Designing a minibinder for a Spirosoma gamma-glutamylcyclotransferase family protein

A surface that mixes aromatic rings with polar loops and charged side chains poses a chemical problem: a binder must cover the rings without stranding polar groups away from water. The target here, a gamma-glutamylcyclotransferase family protein from Spirosoma, offered such a surface to a 92-residue helical minibinder. All structures and binding outcomes below were computed, not measured.

Target sequence: MTHNPDFLIVYGTLRPPFDNTFSQYLRQRGRCVGDGSFAGQVFDMGSYPGAIYQENCPTRVCGTVFDISNQKAAILTYLDYYEGVGDQFEKPTEYIRSVVPVHFNDIVENCWVYLYNLPIDDKPLIESGDYAQHISVPFKWSA

Starting binder: MEREYESEEERREYLERLFRKNVGFPPFQRLVLKLLKKLGGNPSREEIIDAFKDVAAIALELDEAEKEVMREIAEENFDELLEAAEEAAKNR

Structure prediction before any mutation:
């Protein structure tokens, strides 16, 4: 079992449709290899998502897979900070970095992922499994 | 990659644009709030400025000189910084 994979799946604000400091960092340092999914559910945390991994879950969480092999340690250190993973943050942290099997490009590979690590009982489920699609629903202007 | 500036004024103008772009970005402010949570329930003005500066230095890959200018910018724009942090706190 690969405990130190060369791939990372992101399912929230780090995905390419989002244009911010952190997503730009990942696109500049990693190589996007396509969209993928893992077994689980993703929830709406207010203005960002949180996903859980569930090995036998019939639903899937949709994300974008990056090859981070060129700068793996640097990228993971940076993203750990962005996701609030590390000793400088109060435990339990909101996210934890894990390894899960991810389906992409007709293969299955282990990928790093930041999974939600706090209670989800009161959080809305994103039924599609796709946070980027979820927030792209047309916003009505008051015009 | 280190940035090169033609002048101190150009550097400050660039860092002000970075401040404006990131101060209201919810994930940026949630990270600030996570650092402040470890410090206790009622962070001081200086603690808020320092937390923002530290997040900015890492997130934007600022060198030490840029970090100090960013601290000055955050201090000069504290009302905006505080409003952004309070808004992020409402979003859970």
């Amino acid at each position: 079992m690969t405990h130190n994979p060369d791939f990372l799946i992101v399912y929230g604000t780090l995905r390419p449709p989002f244009d911010n400091t952190f997503s730009q960092y990942l696109r500049q340092r990693g190589r996007c290899v396509g969209d993928g999914s893992f077994a689980g559910q993703v929830f709406d945390m207010g203005s960002y998502p949180g996903a859980i991994y569930q090995e036998n879950c019939p639903t899937r969480v949709c994300g974008t897979v990056f090859d981070i092999s060129n700068q793996k340690a640097a990228i993971l250190t940076y993203l750990d900070y962005y996701e609030g993973v590390g000793d400088q943050f109060e435990k339990p942290t909101e996210y934890i970095r894990s390894v899960v099997p991810v389906h992409f490009n007709d293969i299955v590979e282990n990928c790093w992922v930041y999974l939600y690590n706090l209670p989800i009982d009161d959080k809305p489920l994103i039924e599609s499994g796709d946070y980027a699609q979820h927030i792209s629903v047309p916003f009505k202007w008051s015009a | 990659m280190e940035r090169e500036y033609e002048s101190e004024e150009e550097r400050r103008e660039y860092l002000e644009r970075l401040f404006r772009k990131n101060v209201g970005f919810p994930p940026f402010q949630r990270l600030v709030l996570k650092l402040l949570k470890k410090l206790g329930g009622n962070p001081s003005r200086e603690e808020i400025i320092d937390a923002f500066k530290d997040v900015a230095a890492i997130a934007l890959e600022l060198d030490e000189a840029e970090k100090e200018v960013m601290r000055e910018i955050a201090e000069e724009n504290f009302d905006e910084l505080l409003e952004a942090a309070e808004e992020a706190a409402k979003n859970r």

Each design applied edits to the incumbent, the best binder so far, and was compared with it.

1. Leu18Glu replaced a residue in the binder's first helix that had no steady target contact. Predicted affinity increased greatly, and this design became the incumbent. Glu18 only grazed target Thr21, while binder Val55 settled against target Tyr81. A small shift in seating may have helped, but these contacts hardly explain so large a gain.

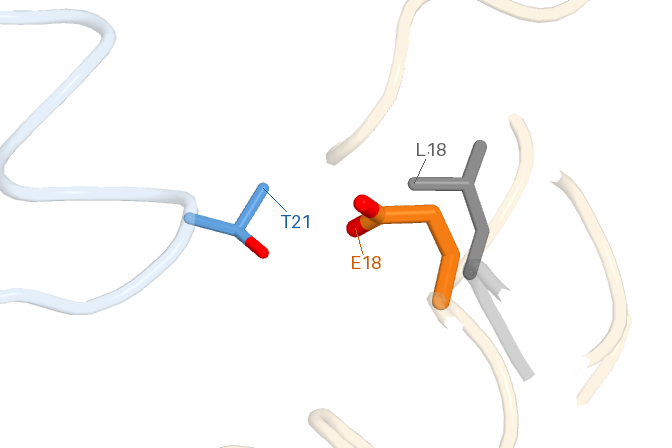
Leu18Glu beside target Thr21, with the old side chain gray, the new one orange and target residues blue. Here and below, any dashes link polar atoms that lie close in one sampled model; a bond that most other predictions lack is treated as absent in the text.

2. Lys21Phe, also in helix 1, changed a lysine that brushed target Thr21 and Gln24. Predicted binding was much weaker, so the incumbent stayed. The ring barely reached Thr21, suggesting that in this setting a charge had been traded for a hydrophobic group with little to cover.

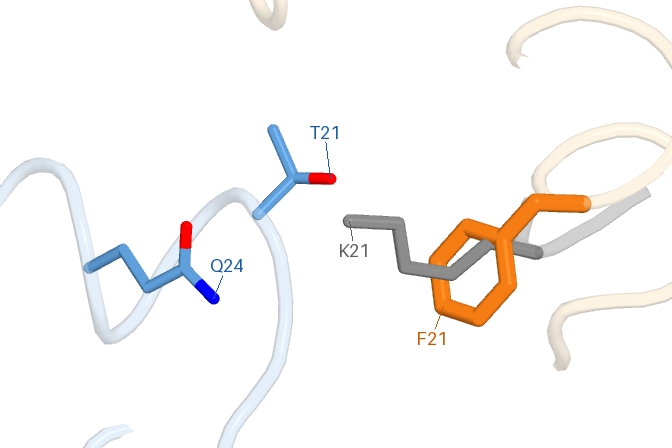
Lys21Phe with target Thr21 and Gln24.

3. Arg17Glu + Lys21Phe + Leu82Lys combined that edit with two at positions lacking steady target contact, in helices 1 and 4. The design was far inferior by the score and was dropped. Phe21 now lay against target Asn20, while Glu17 and Lys82 found no partner. Reaching Asn20 was apparently not enough.

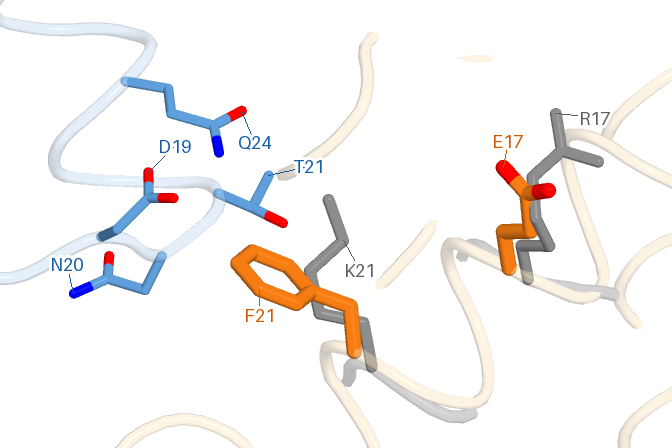
Lys21Phe and Arg17Glu near target Asp19, Asn20, Thr21 and Gln24.

4. Lys21Phe + Lys34Arg + Ile58Thr reached into three helices. Lys34, in helix 2, had lain on target Phe89 and formed a salt bridge with Glu94; Ile58, in helix 3, had rested on target Tyr81. The result was much less likely to bind, by the model, and was discarded. It could not be placed reliably on the target, leaving no contacts to interpret.

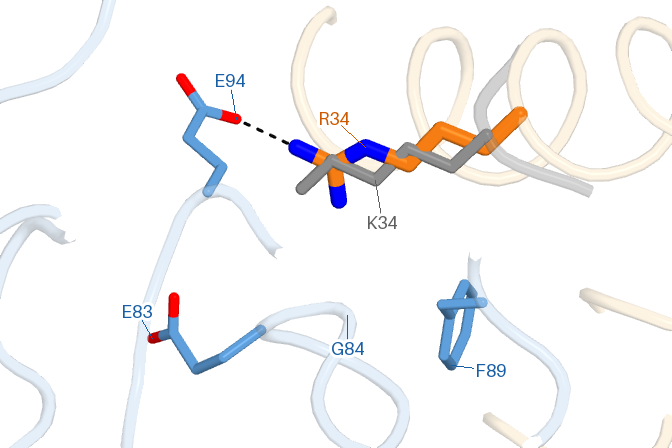
Lys34Arg with target Glu83, Gly84, Phe89 and Glu94.

5. Lys21Phe + Leu31Val + Ile58Thr included shortening Leu31, which sat in helix 2 against target Tyr81, Tyr82 and Phe89. Predicted affinity decreased sharply, and the incumbent held. Val31 and Thr58 kept their aromatic partners and Phe21 met target Asn20, though binder Pro26 left target Ser47. Suspicion fell on Phe21, already costly alone.

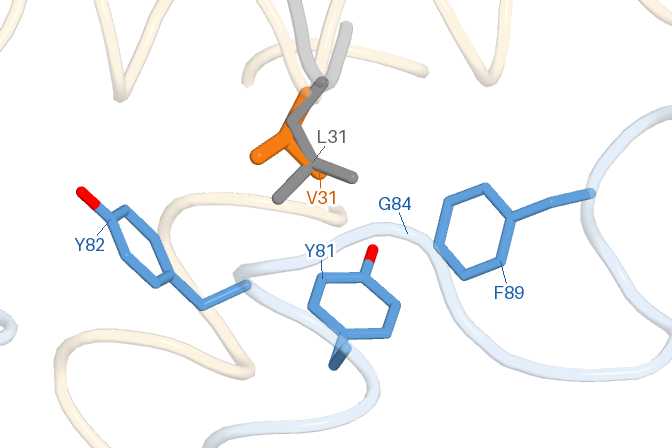
Leu31Val among target Tyr81, Tyr82, Gly84 and Phe89.

6. Lys21Phe + Leu31Val + Leu35Lys altered both helix 2 leucines that touched target Phe89. The combination was expected to reduce affinity greatly and was set aside. No dependable binding geometry emerged. Less hydrophobic cover for Phe89 may have added to the cost of Phe21.

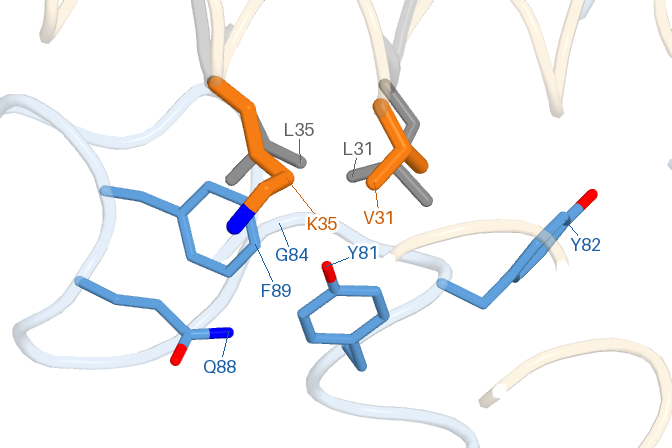
Leu31Val and Leu35Lys near target Tyr81, Tyr82, Gln88 and Phe89.

7. Lys21Phe + Ile58Thr + Asp63Ser added a change at a binder loop position without steady target contact. Predicted binding was far weaker, and nothing was kept. Thr58 still rested on target Tyr81, Phe21 lay against target Asn20, and Ser63 had no partner. Phe21 was again the likeliest burden.

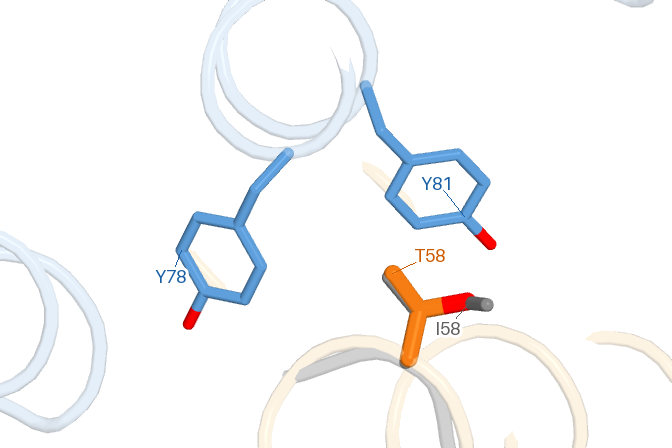
Ile58Thr beside target Tyr78 and Tyr81.

8. Lys21Asp + Pro27Lys + Val55Thr made three positions acidic, basic and neutral polar, respectively. Pro27, in helix 2, had touched target Tyr82, and Val55, in helix 3, target Tyr81. By the score this was far inferior, and the incumbent remained. Lys27 lay against target Tyr48 and Tyr82 and formed a salt bridge with Glu83, and binder Lys38 hydrogen-bonded to the target Gln88 backbone. However, Asp21 lost contact, Thr55 barely reached Tyr81, and binder Leu35 left target Phe89. The new polar bonds probably did not repay the lost packing.

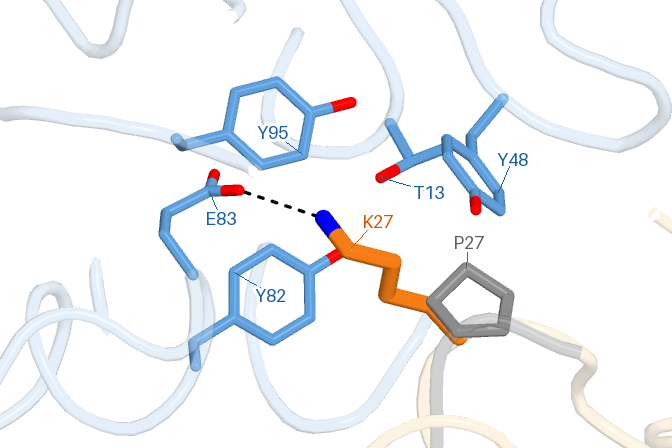
Pro27Lys with target Tyr48, Tyr82 and Glu83.

9. Phe25Asp + Leu31Val + Ile58Thr paired two familiar edits with removal of a binder loop ring that lay on target Asn20 and Phe22. Predicted affinity increased, and all three edits entered the incumbent. Asp25 only skimmed Asn20, which binder Pro27 now touched. Val31 kept target Tyr81 and Tyr82 but left Phe89, and Thr58 stayed on Tyr81. Binder Lys21 and Lys34 gained hydrogen bonds to target Gln24 and the Glu83 backbone, respectively. Smaller side chains may have allowed closer seating, though no edit was tested alone.

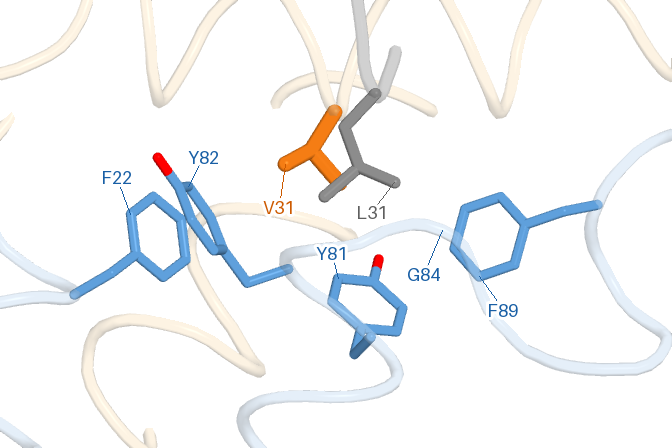
Leu31Val with target Phe22, Tyr81, Tyr82 and Phe89.

10. Leu60Ala trimmed a helix 3 side chain that rested on target Thr21. This design was much less likely to bind, by the model, and was rejected. Ala60 lost Thr21 and merely brushed target Tyr78, although binder Val31 regained target Phe89. The lone edit suggests that leucine's nonpolar reach to Thr21 mattered.

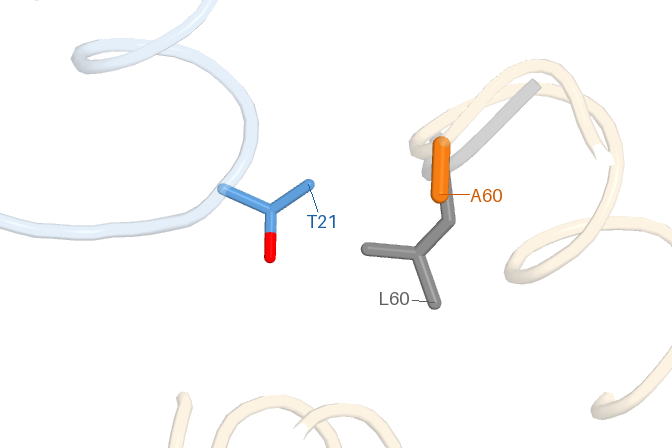
Leu60Ala beside target Thr21.

11. Lys21Phe + Lys34Arg + Ala85Leu replaced the lysine bonded to target Gln24, the lysine engaging target Glu83, Phe89 and Glu94, and a helix 4 alanine without steady contact. Predicted binding was stronger, making this the incumbent. Phe21 covered target Asp19 and Asn20. Arg34 gave up the salt bridge but hydrogen-bonded to the backbone of target Tyr81 and Tyr82 while lying on Gly84 and Phe89, a role suited to its flat, donor-rich tip. Leu85 had no partner. Binder Pro27 and Val31 gained target Thr13 and Phe22, respectively, while binder Leu35, Lys37 and Lys38 lost their contacts. Phe21 had previously always accompanied Phe25, so the two rings may have competed for room near Asn20.

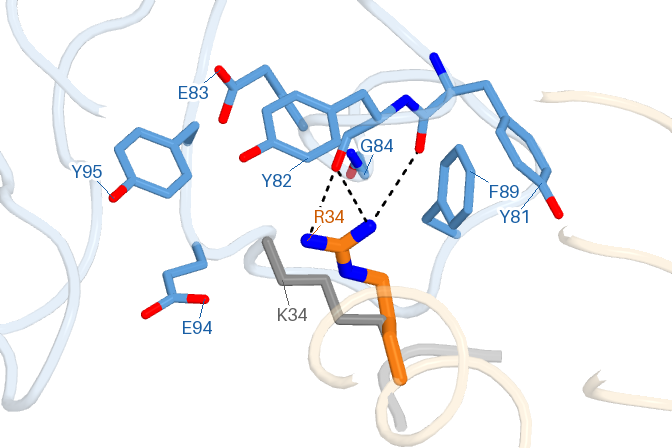
Lys34Arg with target Tyr81, Tyr82, Gly84, Phe89 and Glu94.

12. Asp25Ala + Val31Trp + Arg34Asn changed the loop residue skimming target Asp19 and Asn20, the valine among the target's rings, and the backbone-bonding arginine. Predicted affinity decreased steeply, and the edits were abandoned. The binder's placement was uncertain. Tryptophan may have been too bulky, and asparagine too short to replace arginine.

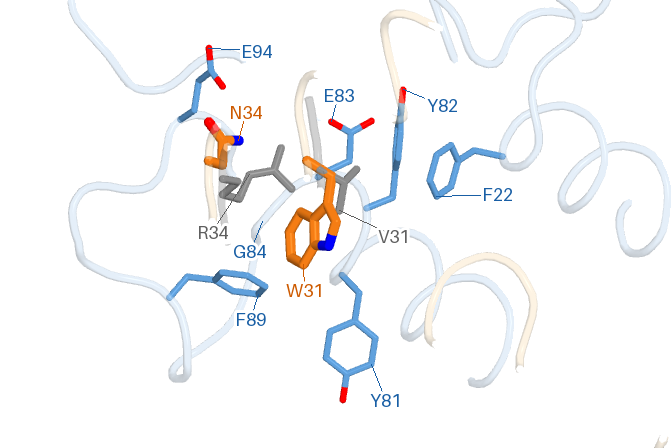
Val31Trp and Arg34Asn near target Phe22, Tyr81, Tyr82 and Phe89.

13. Asn91Arg altered a helix 4 residue that barely met target Gly46. The design was about level by the score, so the incumbent stood. Arg91 made no steady contact, consistent with a peripheral position.

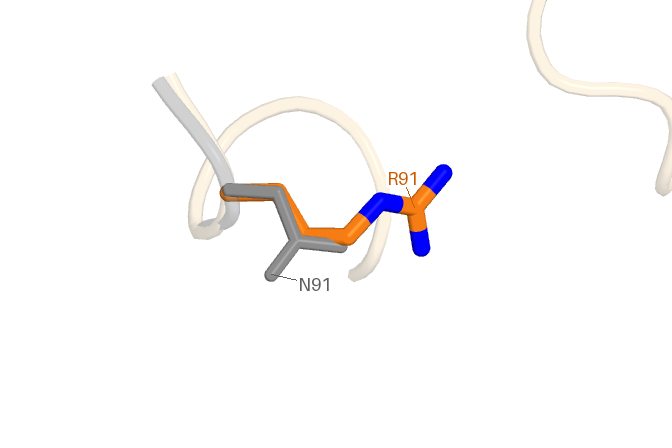
Asn91Arg, with no target residue close enough to draw.

14. Glu10Ser + Arg17Glu + Phe21Tyr changed two noncontacting helix 1 residues and added a hydroxyl to the ring on target Asp19 and Asn20. Predicted affinity was essentially unchanged, and the edits were not adopted. Tyr21 hydrogen-bonded to the backbone of both residues and to target Gln24, while binder Arg34 lost its bond to target Tyr81. Ser10 and Glu17 remained unengaged. The new bonds may only have offset that loss and the cost of displacing water.

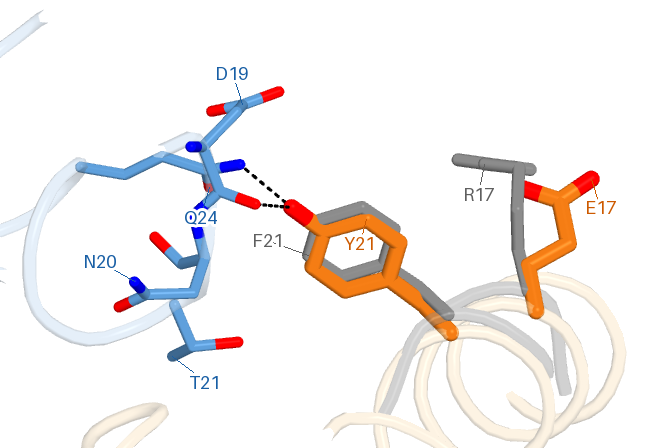
Phe21Tyr and Arg17Glu near target Asp19, Asn20 and Gln24.

15. Asp25Pro + Arg30Glu + Val55Ile stiffened the binder loop, reversed a helix 2 charge and enlarged a valine grazing target Phe22 and Tyr81. Arg30 had lain on target Tyr48 and hydrogen-bonded to Tyr82. These edits were expected to reduce affinity substantially and were not kept. No reliable complex was predicted. Repulsion between Glu30 and nearby target Glu83 is one possible cause, and loop strain another.

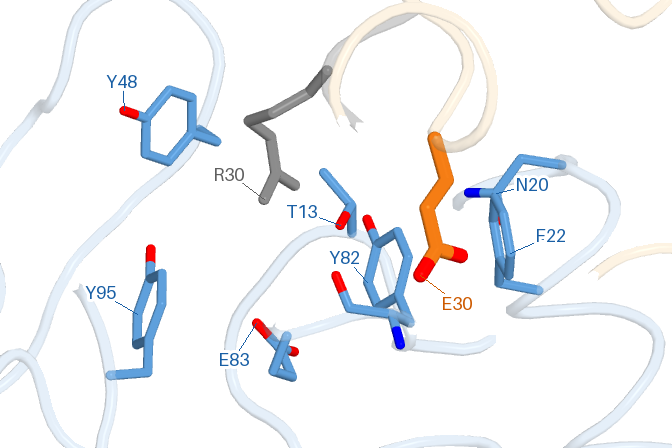
Arg30Glu laid onto the earlier design's pose, near target Tyr48, Tyr82 and Glu83.

16. Asn22His + Arg34Lys + Glu61Lys replaced the helix 1 asparagine hydrogen-bonded to target Thr21, the backbone-bonding arginine, and a loop glutamate paired with target Arg29. Predicted binding was much weaker, leaving the incumbent in place. His22 kept the Thr21 bond. Lys34 recovered target Glu94 but lacked the backbone bonds, and Lys61 lay on target Tyr78 with no salt bridge. Binder Phe21 also left target Asp19 and Asn20. Since earlier incumbents carried Lys34, the charge reversal near Arg29 is a plausible contributor, though it was not isolated.

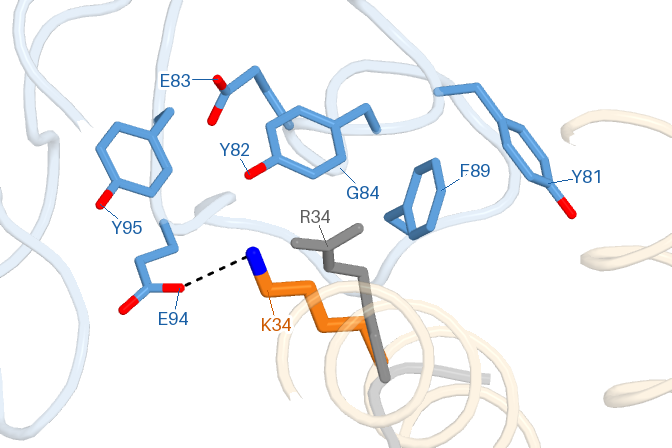
Arg34Lys with target Tyr81, Tyr82, Phe89 and Glu94.

17. Phe21Tyr + Val31Tyr + Ala59Leu enlarged three contact residues. Ala59, in helix 3, had sat against target Phe22, its backbone hydrogen-bonded to Tyr78. The model rated this design far less likely to bind, and it was dropped. Its position on the target was unresolved. Tyr21 had been tolerated before, so crowding at 31 or 59 seems more likely.

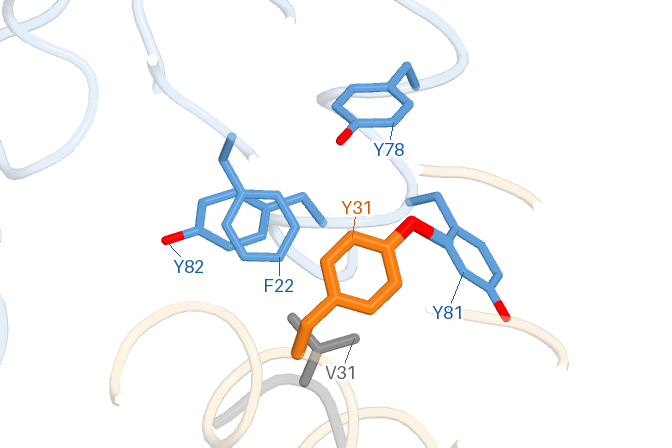
Val31Tyr among target Phe22, Tyr78, Tyr81 and Tyr82.

The best binder overall was design 11, carrying Leu18Glu + Lys21Phe + Phe25Asp + Leu31Val + Lys34Arg + Ile58Thr + Ala85Leu. Its predicted binding was far stronger than that of the starting binder, and its interface was modelled with confidence.

Final binder: MEREYESEEERREYLEREFRFNVGDPPFQRVVLRLLKKLGGNPSREEIIDAFKDVAATALELDEAEKEVMREIAEENFDELLEALEEAAKNR

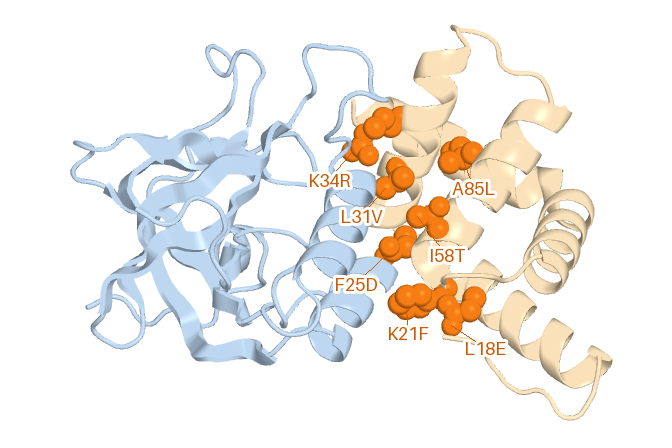
The final complex, with the target pale blue, the binder pale orange and side chains that differ from the start as orange spheres.

For this target, the predictions favored compact binder side chains (Pro27, Val31, Thr58 and Ala59), together with Phe28, against the aromatic patch of target Phe22, Tyr81 and Tyr82. They favored leucine's reach at binder position 60, which shared target Thr21 with the hydrogen-bonding Asn22. Around this core, the best design placed Arg30 on target Tyr48 and Tyr82, Arg34 on the backbone of target Tyr81 and Tyr82, and Glu61 opposite target Arg29. Glutamate was preferred to leucine at binder position 18, for unclear reasons. Phenylalanine or tyrosine suited position 21, beside target Asp19 and Asn20, but only in designs where Phe25 was gone.

The predictions argued against shortening Leu60 and against keeping rings at both 21 and 25. More tentatively, since these edits came in combination, they disfavored bulk at binder positions 31 and 59 and charge reversal at 30 or 61.